User: What is the target?

Reply: It is the lactose/cellobiose-specific IIB subunit of a phosphotransferase system from Coriobacteriales, or possibly one domain of it.

User: Here is the target sequence: MAIRKIMCACGSGLGSSLIVHMNTEEVVKKLGHPEIEVDHTTISDVNPTAADLFVVGADLGDFISNIPDEQKVVLTNILDKNELERKIAAHLS

And here is the starting design, a 90-residue minibinder: SLREILNMLYIMRRLVKRDYERYKNNPRKFRDLLIAVEEVLEYYEEEFEREADEDDEYYEKAKDLLKEIRNMYKEYSKDYRRRYPYLVNQ

Computed backbone of the complex, before any changes:
Amino acid sequence: MAIRKIMCACGSGLGSSLIVHMNTEEVVKKLGHPEIEVDHTTISDVNPTAADLFVVGADLGDFISNIPDEQKVVLTNILDKNELERKIAAHLS
Amino acid sequence: SLREILNMLYIMRRLVKRDYERYKNNPRKFRDLLIAVEEVLEYYEEEFEREADEDDEYYEKAKDLLKEIRNMYKEYSKDYRRRYPYLVNQ
């Protein structure tokens, strides 16, 4: 397992990033990985070296185009924990 | 379930406190935080009402934690208005 840190971000700002962060902490714990560090940030601070995996809202669009697909989870609905769990689990295998 | 609500509220309390300390001197980020906290609070207050069962072992803890976070929101909202009075105009 190569993922030790997940960074959450959304284009609508700090508040949406908080929601994604909360859900991501719960999901990684449920998947058996409570050791993974989760943080959230604003779009201006997103860079490929900030974390091993990025969990982001689809509203970021072109702002995350420089992050490789294997390094990001793009959520169509930031409130959908089933989508989040499914997509994170695929990266943790 | 009331247990799941309680777990999310513990996470919320910790992150809201941290974001307040990180961003209280940035008026835009502080305002964004307050908007998000109010929205997430309203969501979990409604979830709590739907799941409310006074005999559930997590009932009182979830109720008290929701109240605590609502009070934090009120305190942080007052601090925002004090720090940035010219931005509070609707």

Where do they meet?

Reply: The site centres on a target helix carrying Leu14, Gly15, Leu18, Ile19, His21, Met22, Asn23, Glu25 and Glu26, beside a strand bearing Asp39 and His40. The binder faces it with its first two helices. Every structure and binding outcome here comes from computation, and none has been measured.

User: How does the candidate V40T/F48Y/Y73L fare?

Reply: It is predicted to be harmless, about level with the start, which stays the running best. Binder Val40 rests against target Ile19 and Met22, while the more polar threonine keeps only Met22. The other replacements make no lasting contact with the target.

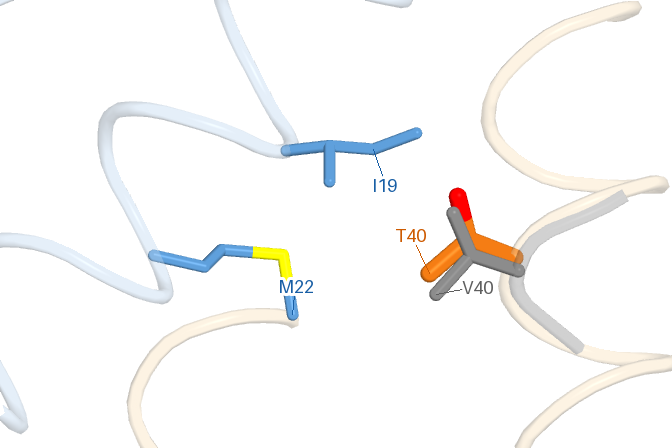
V40T near target Ile19 and Met22, with the old side chain gray, the new one orange and target residues blue. Dashes in these pictures mark polar contacts in a single prediction; the description keeps to bonds found in a majority of the models.

User: What about V16I/V40M/Y44W?

Reply: Predicted affinity is essentially unchanged, so the start is kept. The longer Met40 reaches target Leu18 as well as Ile19 and Met22, with no evident net benefit. Binder positions 16 and 44 graze the target at most, before and after.

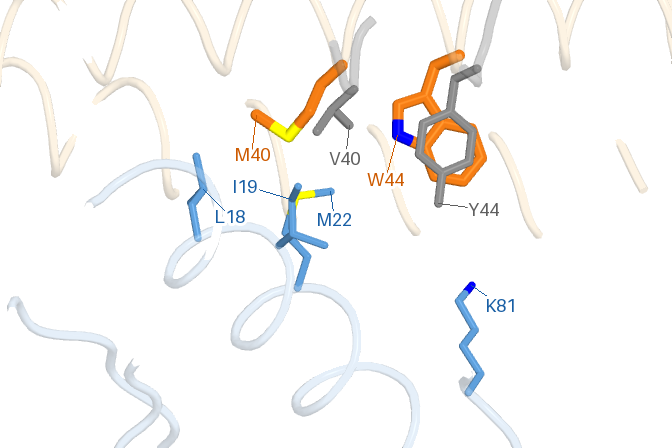
V40M and Y44W with target Leu18, Ile19, Met22 and Lys81.

User: And I11V/D19T?

Reply: This is predicted to impair binding severely, and no reliable complex emerges. In the start, Ile11 lies against target Met22 and Glu25, and Asp19 hydrogen-bonds to target His40. Valine has less reach and threonine lacks the carboxylate, so either could be responsible.

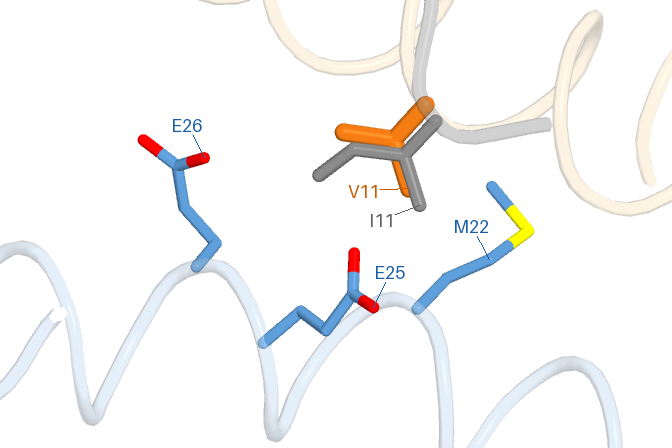
I11V with target Met22, Glu25 and Glu26.

User: What happens with I11E/D19N?

Reply: The result is a large predicted loss, with no dependable pose. Glutamate would put a negative charge beside the target's nonpolar Met22 and acidic Glu25, plausibly a poor match. Asparagine also removes the charge facing target His40, so the effects cannot be separated.

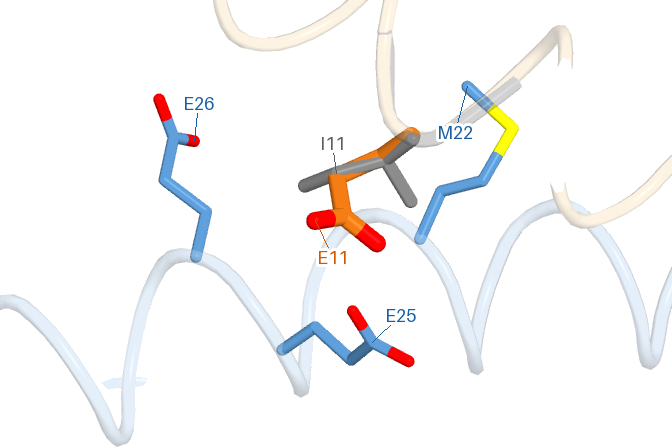
I11E, laid onto the earlier design's pose, with target Met22, Glu25 and Glu26.

User: How does M8N/R14N compare?

Reply: It scores far below the start. Binder Met8 lies across target Met22, Asn23 and Glu26, which the shorter, polar asparagine only brushes. Asn14 gives up Arg14's salt bridge to target Glu25. Both lost packing and lost charge pairing may contribute.

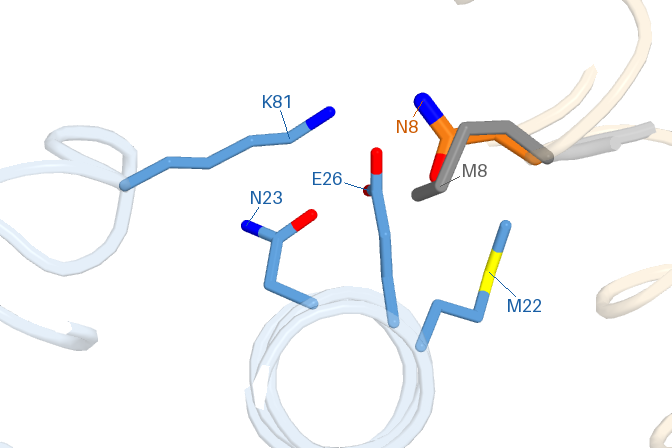
M8N with target Met22, Asn23, Glu26 and Lys81.

User: What does R14A/D32E/V37A do?

Reply: It is predicted to be harmful. Alanine cannot form the salt bridge to target Glu25, although Glu32 settles against target Leu14, which Asp32 only skims. Binder position 37 has no stable target contact either way. The missing bridge is a possible cause, but it is not tested alone.

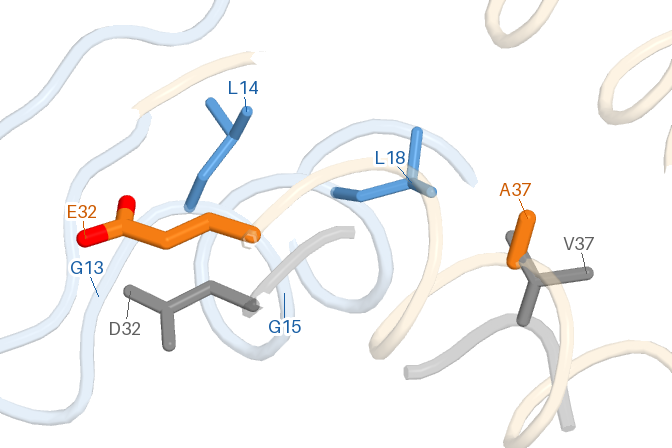
D32E and V37A with target Gly13, Leu14, Gly15 and Leu18.

User: And R22K/K29R/A36L?

Reply: Predicted affinity is much lower, and the binder finds no convincing placement. In the start, Arg22 pairs with target Asp39, Lys29 is peripheral, and Ala36 sits against target Gly15. Lysine keeps position 22 positive but changes its geometry, while leucine may crowd the close approach to glycine.

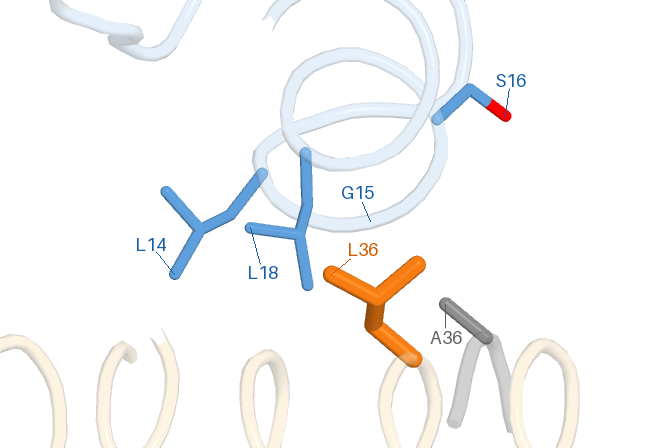
A36L with target Leu14, Gly15, Ser16 and Leu18.

User: What about A52E/V88I?

Reply: The pair is predicted to be neutral, leaving the start as the running best. Both positions lie in binder loops, and neither the old nor the new side chains engage the target.

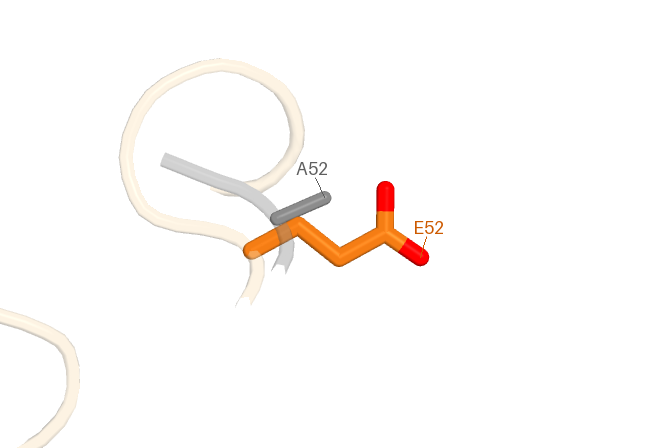
A52E, with no target residue close enough to draw.

User: How does R14I/L15K/D19E turn out?

Reply: It is predicted to be very harmful, yielding no trustworthy complex. Isoleucine cannot pair with target Glu25, and glutamate lengthens the side chain that bonds to target His40. Lysine brings a charge to where binder Leu15 nestles among target Leu18, His21 and Met22, and burying a charge is usually costly.

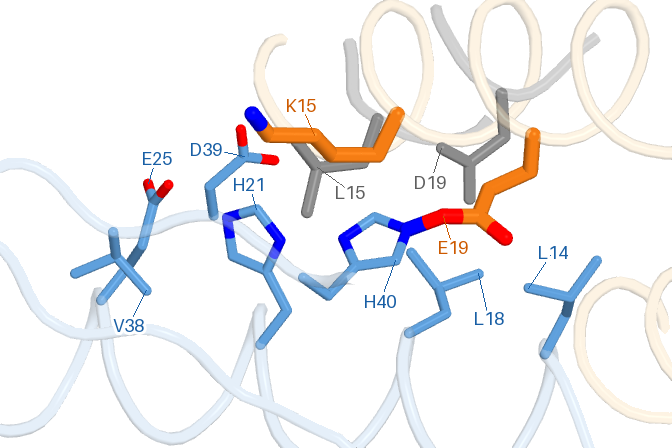
L15K and D19E with target Leu14, Leu18, His21, Glu25, Val38, Asp39 and His40.

User: What is the outcome for R14H/Y23D?

Reply: It is predicted to improve binding and becomes the running best. Neither new side chain holds on to the target, so the Glu25 salt bridge and binder Tyr23's contact with target Leu14 both disappear.

Elsewhere, binder Met8, Leu15 and Asp32 gain contact with target Lys81, Glu25 and Leu14, respectively. Binder Leu15 leaves target Leu18, Ala36 leaves target Gly15, and Asp19 loses its bond to target His40. The binder may be seated differently, but the contacts do not clearly explain the gain.

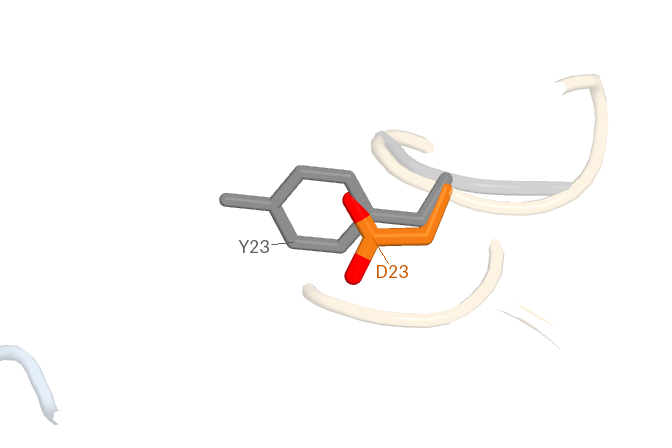
Y23D, with the old binder laid onto the new pose and no target residue close enough to draw.

User: From that design, what does M12L/E39L/V40A do?

Reply: It brings a steep predicted loss, without a credible pose. In the running best, Met12 touches target Met22, Glu39 hydrogen-bonds to the backbone of target Gly15, and Val40 contacts target Gly15, Leu18, Ile19 and Met22. Leu12 stays nonpolar, but Leu39's side chain cannot make that bond and Ala40 would fill less space, making those two the likelier causes.

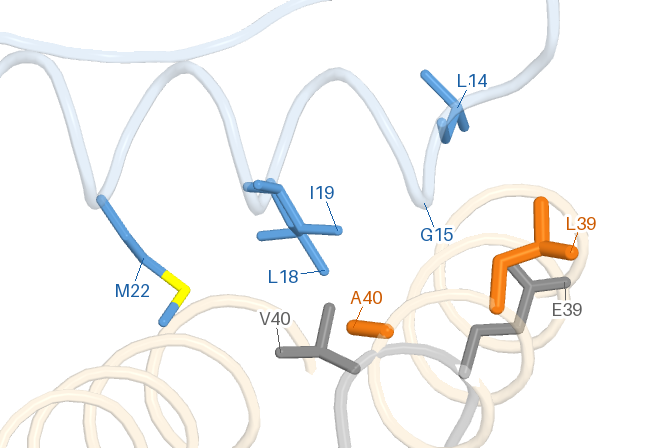
V40A and E39L with target Leu14, Gly15, Leu18, Ile19 and Met22.

User: And M8F/A36L?

Reply: This scores far below the running best, and its placement is uncertain. Rigid phenylalanine replaces a flexible methionine lying against target Met22, Asn23 and Lys81. Binder Ala36 now fits against target Leu14 and Leu18. Both candidates containing A36L fare badly, suggesting limited room, though neither isolates it.

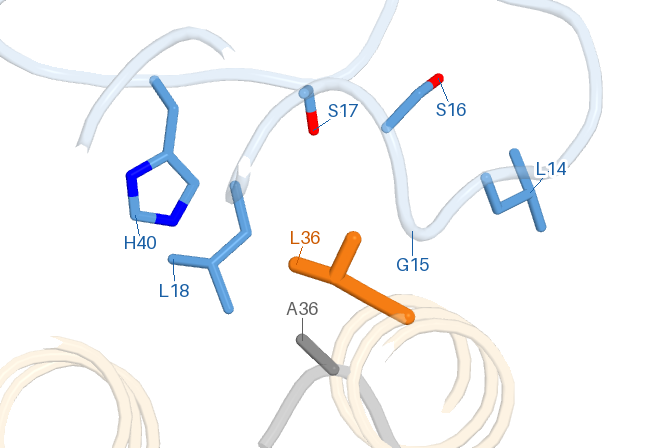
A36L with target Leu14, Gly15, Ser16, Ser17, Leu18 and His40.

User: What about M12L/H14R/Y80F?

Reply: Predicted affinity is higher, making this the running best. Arg14 restores the salt bridge to target Glu25, Leu12 keeps the contact with target Met22, and position 80 stays off the interface. Binder Met8 loses target Lys81, and Leu15 loses target Met22 and Glu25. The bridge plausibly helps, though the credit belongs to the combination. Leu12 is evidently tolerated here, which further points to E39L or V40A in the earlier loss.

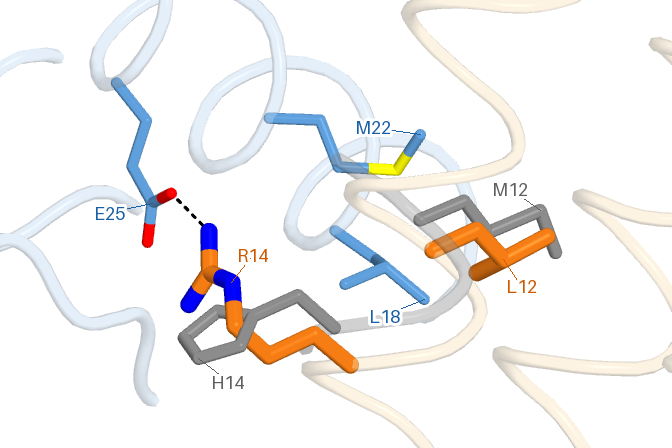
M12L and H14R with target Leu18, Met22 and Glu25.

User: How does I11T/D32F do?

Reply: It is predicted to impair binding and is not carried forward. Thr11 still touches target Met22, and Phe32 adds target Thr42 to the existing Leu14 contact, but binder Tyr44 loses its contact with Met22. Poorer nonpolar cover of that methionine may be the cost.

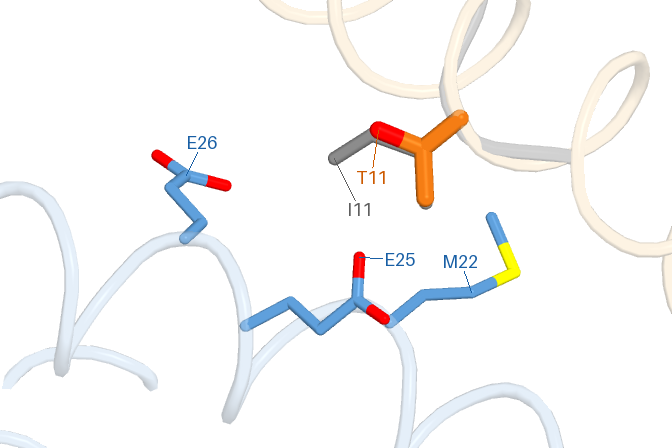
I11T with target Met22, Glu25 and Glu26.

User: And R18Q/R22H/D32S?

Reply: Predicted affinity falls sharply. Both binder arginines form salt bridges with target Asp39, and neither glutamine nor histidine takes over. Ser32 still meets target Leu14. Binder Ala36, Glu39 and Tyr43 lose their packing against target Leu18, Gly15 and Ile19, respectively. New contacts from binder Ile11 to target Glu25 and from Asp19 to target His40 apparently do not compensate.

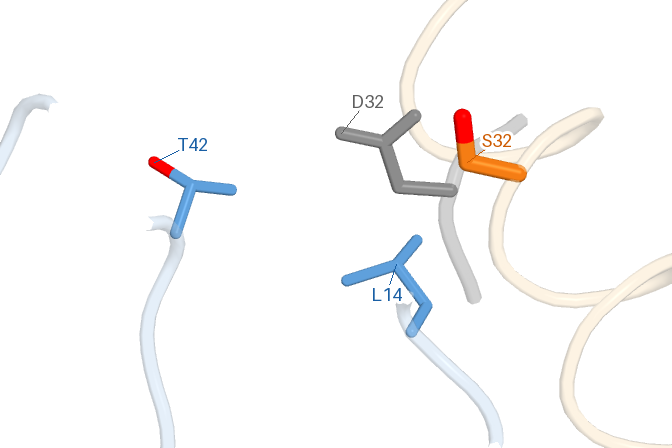
D32S with target Leu14 and Thr42.

User: What about R18S/R22I?

Reply: It scores far below the running best. The bridges to target Asp39 vanish, and the same surrounding contacts shift as in the previous candidate. With Asp32 unchanged, the loss traces to replacing the arginine pair, which probably anchors the binder beside the target's strand. Their individual shares remain unknown.

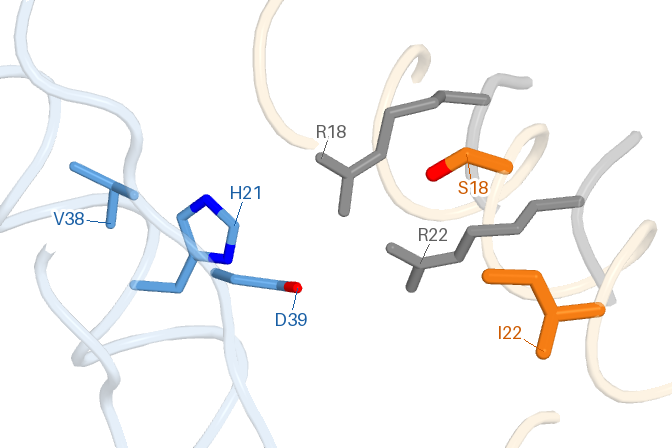
R18S and R22I with target His21, Val38 and Asp39.

User: Which design is best overall?

Reply: The one carrying M12L/Y23D/Y80F relative to the start, with Arg14 restored. Its predicted affinity is much higher than the start's, and its interface is modelled with confidence.

Its sequence is: SLREILNMLYILRRLVKRDYERDKNNPRKFRDLLIAVEEVLEYYEEEFEREADEDDEYYEKAKDLLKEIRNMYKEYSKDFRRRYPYLVNQ

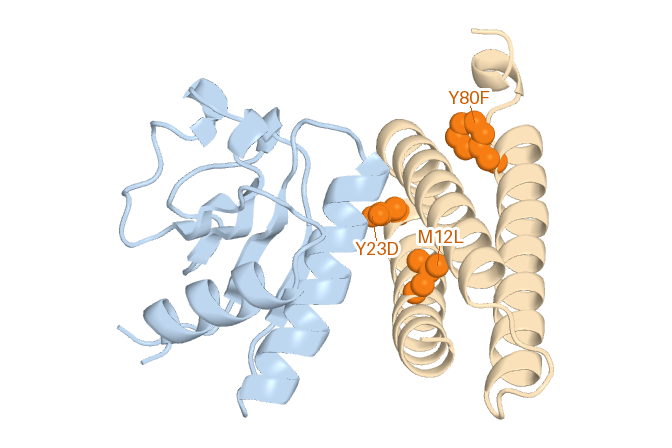
The final complex, with the target pale blue, the binder pale orange and side chains that differ from the start as orange spheres.

User: What does this target want from a binder?

Reply: The predictions favor a nonpolar core with charge pairs alongside. Binder Met8, Ile11, Leu12, Val40 and Tyr44 surround target Met22, while Leu15 rests on target His21 and Tyr43 covers target Ile19 and Leu79. On the second helix, Ile35 and a small Ala36 meet target Leu14, and Glu39 bonds to the target's Gly15 backbone.

The clearest preference is for binder Arg18 and Arg22 facing target Asp39. Arg14 opposite target Glu25 may help, though one improved design lacks it. Asp23 accompanies both predicted gains without a steady target contact. Keeping Asp19 is prudent, although its bond to target His40 is absent from the best design.

The predictions argue against removing the arginine pair. More tentatively, since these replacements come in combinations, they disfavor polar side chains at binder positions 8, 11 and 15, an aromatic ring at 8, added bulk at 36, and leucine at 39 together with alanine at 40.